Designing a nanobody against an Arthrobacter DUF4440 protein

The target is a DUF4440 domain-containing protein from Arthrobacter, with this sequence: MENELVELETAGWHALSTGPEEATAFYSEVLAREPVMMLTNGLRIADRRQVIESMGGPPWSAFEIIDPEESYLGPDVGVLSYKVRADRDGTPYTALLSSVYAKEDGEWKLALHQHTPY

The starting binder is a 117-residue nanobody: QLQLVESGGGLVQAGGSMRLSCAASGSISLSILGWHRQAPGKQRELVAAITNTDTYYDDSVKGRFTISRDNTKNTVYLQMNSLKVEDTAVYYCARDNFQNVNDADYWGQGTQVTVSS

Co-folded model of the target and the binder:
């Protein structure tokens, strides 16, 4: 039970750091049926296929997940919060991250994801 | 490789209107699409963006500009009304992605919009 959400989130960052095909394949499996993504530019994406397509961008060069905390609202709903320090082609990125995972058919799926850059 | 080609720019009087078009070489139905602009001596900025479920507008253009798309023609549009001299810029069509906060992975070549007083 413990660390399941951190492990999934970390695997996602690895996929996003490997390449577009790896990212889209990973999130095709891990996204909930009706995911919601909150972008820092004020957009919201709630179309599952569009979310998957958007994950296929340029890979991250490095990432570090800092101080992850899991909080379970029930046996089927978990919240993960953490800080990330990442780099893409020499451009640093820092943010607070929140992810909501919910079980679908007994498996944890990413239902909501939001970045708060700092 | 997706290619984006802007058209519709030119010279327009302040208070006037103009519509920009961006033709894509392939399907845009799953793309996050945006219009960016770069004025002389300034950094490029996101002006408007569209997903299947939402739209975004910079505060400087809210109520004056409208982004739209026609997936059957693989085209995204920017309708610009009540144009001001400060809207003068090169306007770029772009495909954004989820992981990029205004860092698009495909860019058009740009179209100049010049608003005269």
């Amino acid at each position: 039970m413990e660390n399941e959400l951190v492990e999934l989130e970390t695997a996602g960052w690895h996929a996003l750091s490997t390449g577009p095909e790896e990212a889209t394949a990973f999130y095709s499996e891990v996204l909930a049926r009706e995911p919601v993504m909150m972008l820092t530019n004020g957009l919201r994406i709630a179309d599952r296929r569009q979310v998957i397509e958007s994950m296929g961008g340029p890979p991250w060069s490095a990432f570090e997940i800092i101080d992850p905390e899991e909080s379970y609202l029930g046996p089927d709903v978990g919240v993960l919060s953490y800080k990330v320090r990442a780099d893409r082609d020499g451009t640093p990125y820092t943010a607070l991250l929140s992810s909501v995972y919910a079980k679908e058919d007994g498996e944890w799926k990413l239902a909501l994801h939001q970045h708060t850059p700092y | 490789q997706l290619q984006l080609v802007e058209s519709g720019g030119g010279l327009v009087q302040a208070g006037g209107s103009m519509r920009l078009s961006c033709a894509a070489s392939g399907s845009i139905s799953l793309s996050i699409l945006g219009w960016h602009r770069q004025a002389p001596g300034k950094q490029r900025e996101l002006v408007a963006a569209i997903t299947n479920t939402d739209t975004y507008y910079d505060d400087s253009v809210k109520g004056r500009f409208t982004i739209s798309r026609d997936n059957t023609k693989n085209t995204v549009y920017l309708q610009m009304n009540s144009l001001k001299v400060e809207d003068t810029a090169v306007y770029y069509c772009a495909r954004d992605n989820f992981q990029n906060v205004n860092d698009a992975d495909y860019w058009g070549q740009g179209t100049q919009v010049t608003v005269s007083s």

The site on the target runs from Met37 through a strand carrying Leu43, Arg44 and Ile45, then along a helix from Arg49 to Met55. Nearby lie the target's Pro58, Trp60, Arg88, Tyr93, His113 and His115.

All structures and binding effects here are model predictions, not experimental findings. Each design is made from the best one so far, called the parent, and compared with it.

In the binder's CDR2, Asp54 hydrogen-bonds to the backbone of target Arg44, and Tyr56 rests on target Gly42 and Leu43. Are D54P and Y56F a gain-of-affinity pair? No, predicted affinity falls. Pro54 makes no lasting contact, and Phe56 shifts to target Asn41. Proline cannot donate a hydrogen bond and may distort the loop, though either substitution could be responsible.

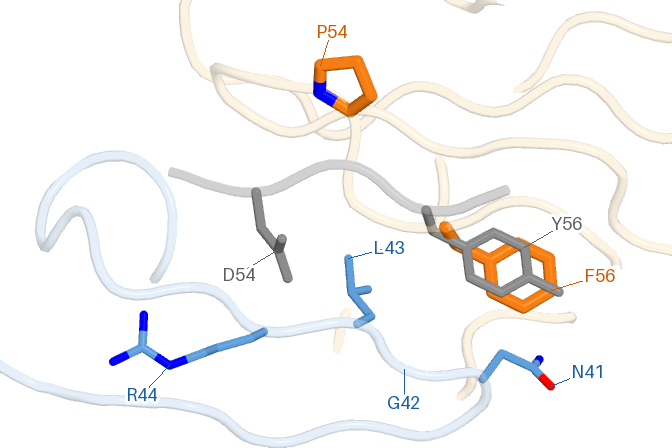
D54P and Y56F are shown with old side chains in gray, new ones in orange, and target Asn41 to Arg44 in blue. Dashes in these pictures mark polar contacts in a single prediction; some don't hold up in repeat predictions, and the text doesn't count them.

Binder Leu30 lies against target Arg49 and Glu53, while binder Asn52 hydrogen-bonds to target Asp47 and Gln50. Could L30W with N52S boost binding? No, predicted binding weakens. The nanobody cannot be placed reliably, so there are no contacts to explain why.

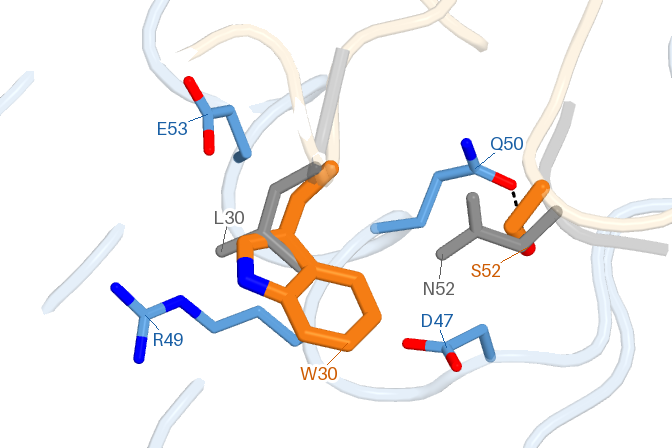
L30W and N52S are shown with target Asp47, Arg49, Gln50 and Glu53.

N52Y replaces the same asparagine, and N97A trims a CDR3 residue touching target Ser54. Do they disrupt association? Yes, severely, in the prediction. No dependable pose emerges. Tyrosine may be too bulky beside target Asp47 and Gln50, but its effect is not isolated.

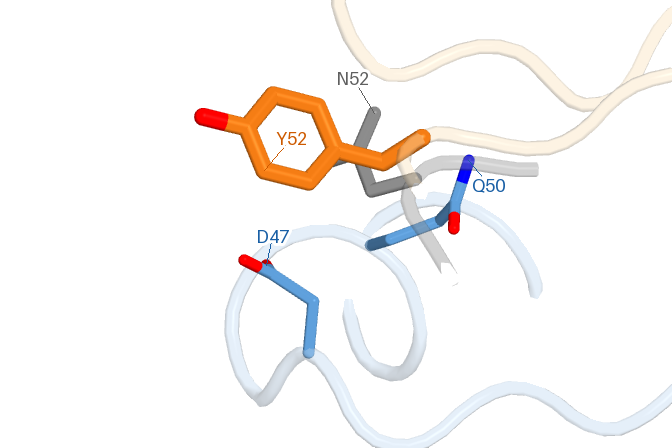
N52Y is shown with target Asp47 and Gln50.

The binder's Ile32, in CDR1, sits against target Ile45. Is I32S a gain-of-affinity substitution? No, it reduces computed affinity. The pose becomes uncertain, plausibly because a small polar serine cannot cover that hydrophobic spot.

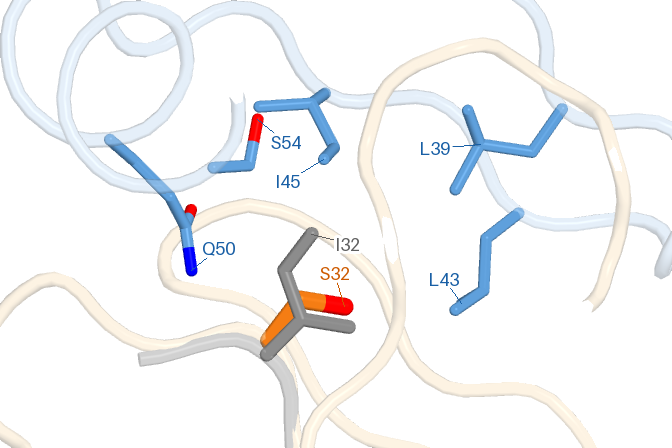
I32S is shown with target Leu39, Leu43, Ile45, Gln50 and Ser54.

Binder Thr53 hydrogen-bonds to the target backbone at Arg44 and Ala46. In CDR3, Gln99 touches target Leu16 and hydrogen-bonds to target Trp60. Could T53D with Q99E strengthen binding? Yes, predicted binding improves, and this design becomes the parent. Asp53 bonds to the backbone of target Ala46 and Asp47, while Glu99 only grazes the target. A carboxylate suits backbone NH groups, which may explain the gain, although the substitutions are not tested separately.

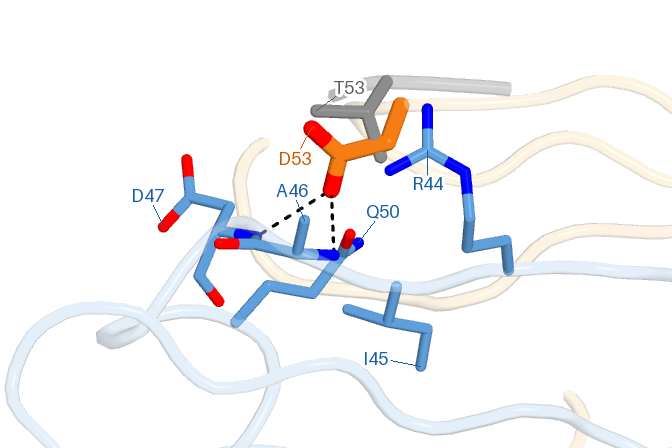
T53D is shown with target Arg44 to Asp47 and Gln50.

Binder Ala49 touches target Leu43, and Phe98 in CDR3 nestles among target Met37, Leu39, Ile45, Ser54 and Met55. Do A49L and F98I disrupt association? No, modelled association is about the same, and the parent stays. Leu49 still meets target Leu43, while Ile98 trades target Leu39 and Met55 for Val51. New CDR3 contacts elsewhere may offset lost CDR2 hydrogen bonds to target Arg44.

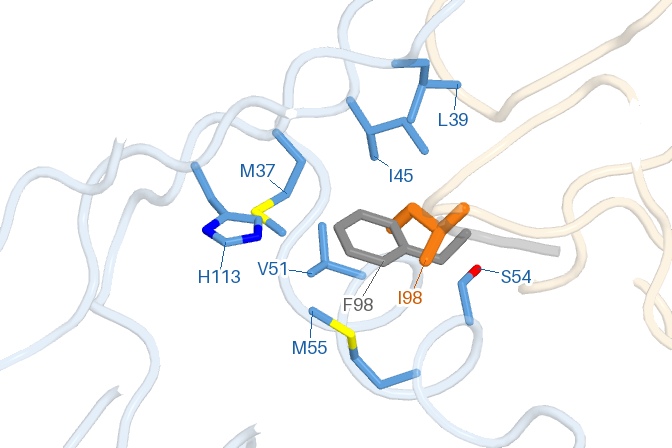
F98I is shown with target Met37, Leu39, Ile45, Val51, Ser54 and Met55.

The backbone of binder Ser31 hydrogen-bonds to target Gln50. Does S31Y, together with A49I beside target Leu43, raise affinity? No, predicted affinity is essentially unchanged. Tyr31 keeps the bond and reaches target Glu53, and Ile49 stays on target Leu43. Small losses elsewhere may cancel the added packing.

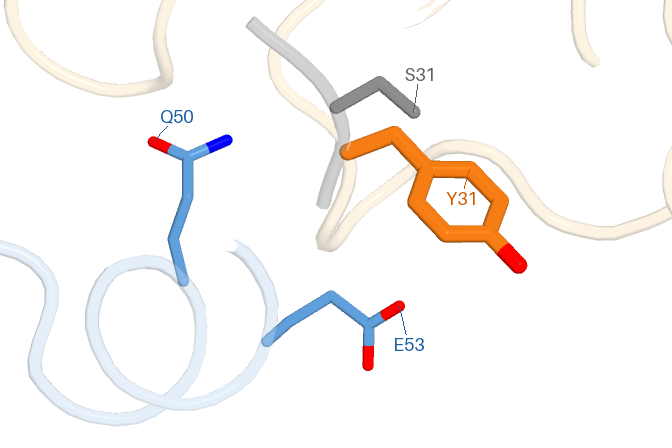
S31Y is shown with target Gln50 and Glu53.

Binder Thr51 lies on target Leu43 and Ile45 and, like binder Asp54, bonds to the backbone of target Arg44. Could T51R with D54E boost binding? No, binding is expected to drop sharply. No reliable pose is found. Longer side chains may not fit where CDR2 hugs the strand.

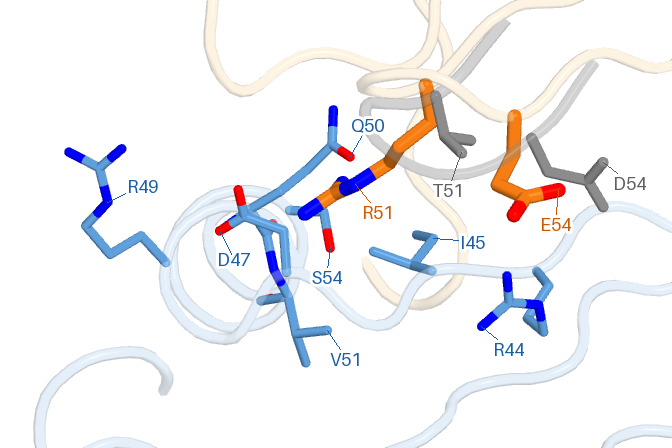
T51R and D54E are laid onto the parent's pose near target Arg44, Ile45, Asp47 and Gln50.

The next design pairs T51R with L30F, replacing the leucine that touches target Arg49, Gln50 and Glu53. Does this disrupt association? Yes, computed association is far weaker, again without a trustworthy pose. Arg51 is common to both designs, making its bulk and charge the likeliest cause.

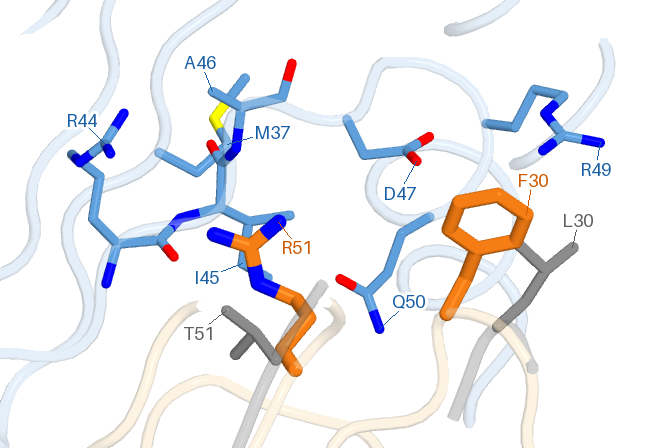
T51R and L30F are laid onto the parent's pose near target Arg44 to Asp47, Arg49 and Gln50.

T51S shortens the threonine resting on target Leu43 and Ile45, and S31Y returns beside target Gln50. Is this a gain-of-affinity pair? No, predicted affinity stays level. Ser51 loses the packing but keeps the bond to target Arg44, and Tyr31 again meets target Glu53. A small residue seems acceptable at binder position 51, at least alongside Tyr31.

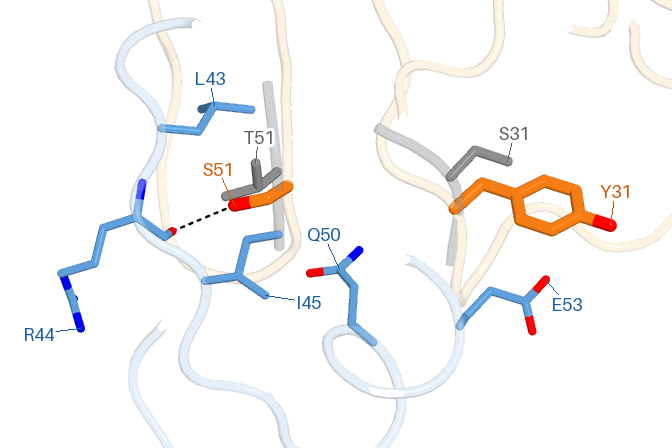
T51S and S31Y are shown with target Leu43 to Ile45, Gln50 and Glu53.

Asn102, in the binder's CDR3, has no persistent target contact. Could N102D boost binding? No, modelled binding hardly moves. Asp102 finds no partner either, which probably explains the indifference.

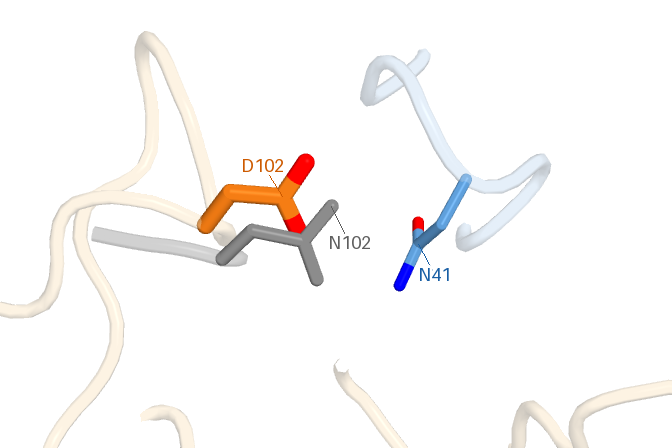
N102D is shown with target Asn41.

In the parent, binder Ser31 bonds to target Gln50, and binder Asn97 only brushes target Arg88. Do S31L and N97L disrupt association? No, predicted association is much stronger, and this design becomes the parent. Leu31 keeps the backbone bond, and Leu97 settles on target Pro58. Binder Glu99 gains a salt bridge to target Arg88, Asn100 a hydrogen bond to target Thr40, and Val101 contact with target Leu39. Leucine against the nonpolar proline ring may seat all of CDR3 better, though Leu31 could contribute too.

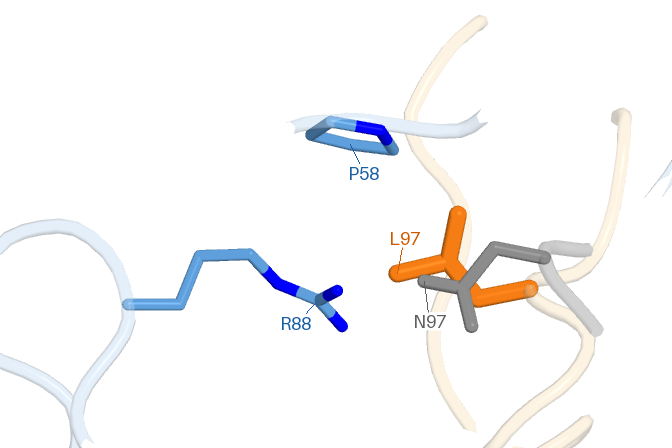
N97L is shown with target Pro58 and Arg88.

Binder Ile32 still rests on target Ile45. Is I32N a gain-of-affinity substitution? No, computed affinity falls steeply. Asn32 turns to hydrogen-bond with target Gln50, and CDR3 loses its bonds to target Thr40. Together with I32S, this suggests the position needs hydrophobic packing.

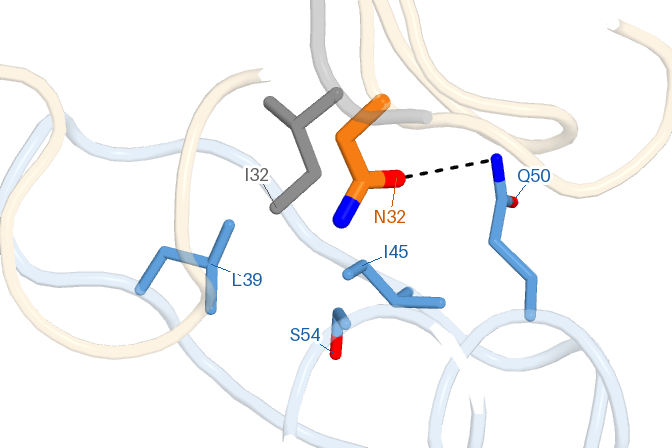
I32N is shown with target Leu39, Ile45, Gln50 and Ser54.

Binder Asn52 sits against target Asp47 and Gln50, bonding to both. Could N52I improve binding? No, it is predicted to weaken it. Ile52 keeps the packing and the backbone bond to target Gln50, but its side chain cannot bond to target Asp47. That loss probably matters, consistent with the earlier designs that replace this asparagine.

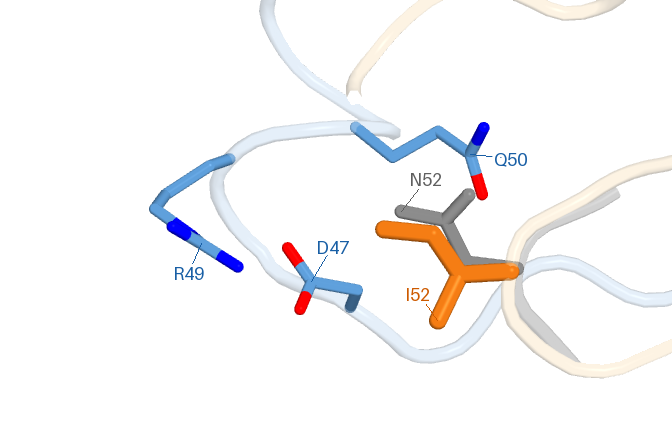
N52I is shown with target Asp47, Arg49 and Gln50.

Binder Asp53 holds the backbone of target Ala46 and Asp47, while binder Glu99 pairs with target Arg88 and touches target Trp60 and His115. Do D53T and E99L disrupt association? Yes, the predicted loss is large. Thr53 returns to its original bonds. Leu99 keeps the packing but loses the salt bridge, and CDR3's bonds to target Thr40 disappear. Either carboxylate may matter, and a new bridge from binder Asp103 to target Arg88 apparently cannot compensate.

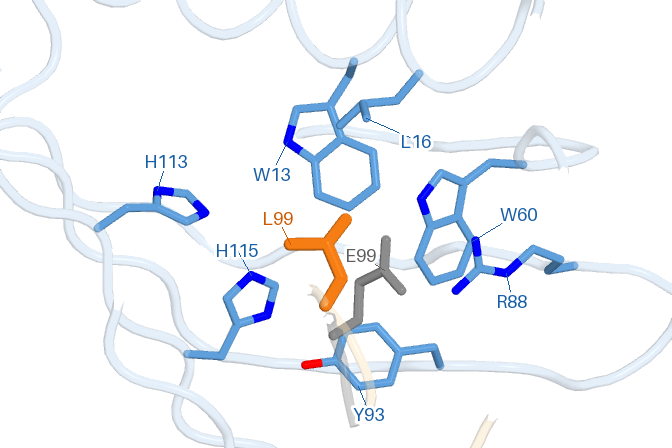
E99L is shown with target Trp60, Arg88, Tyr93 and His115.

Asp96, in the binder's CDR3, makes no regular contact with the target. Is D96L a gain-of-affinity substitution? Yes, predicted affinity improves, and the substitution is kept. Leu96 also stays off the target, but binder Glu99 now touches target Tyr93, and binder Asn100 reaches target Pro117. No direct contact explains the gain, which may come from a change in loop shape.

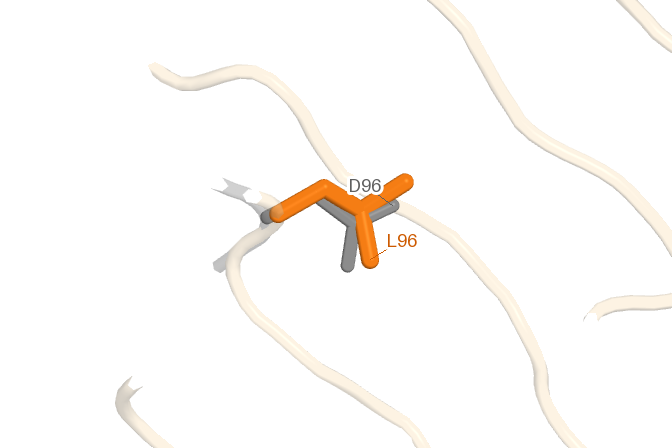
D96L is shown with no target residue close enough to draw.

The best design carries S31L, T53D, D96L, N97L and Q99E. It has a confidently modelled interface and is predicted to bind far better than the start. Its sequence is: QLQLVESGGGLVQAGGSMRLSCAASGSISLLILGWHRQAPGKQRELVAAITNDDTYYDDSVKGRFTISRDNTKNTVYLQMNSLKVEDTAVYYCARLLFENVNDADYWGQGTQVTVSS

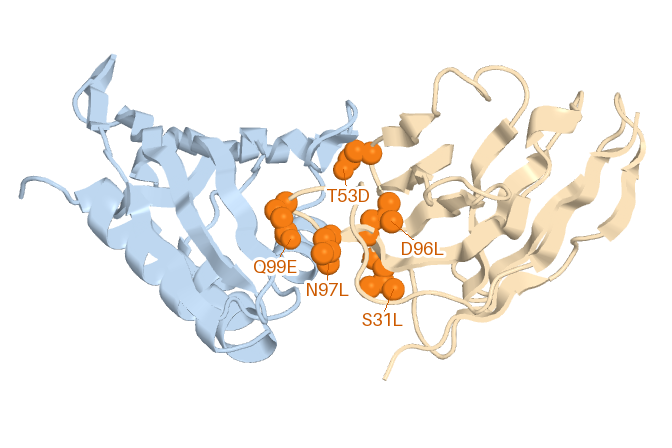
The final complex is shown with the target in pale blue, the binder in pale orange and the substituted side chains as orange spheres.

Against this target, the predictions favor a compact, polar CDR2 along the stretch from Leu43 to Asp47. On the binder, that means threonine or serine at 51, asparagine at 52, and aspartates at 53 and 54 to engage the target backbone. They also favor hydrophobic binder side chains at 32 against target Ile45, at 97 against target Pro58, and at 98 near target Met37. Binder Glu99 supplies a charge partner for target Arg88, and Leu96 seems to help indirectly.

Binder positions 31 and 49 appear to accept larger residues. The predictions argue against a polar residue at 32 or replacing Asn52. On the less certain evidence of paired substitutions, they also discourage arginine at 51, aromatics at 30, proline or glutamate at 54, and removing the acidic side chains at 53 and 99 together.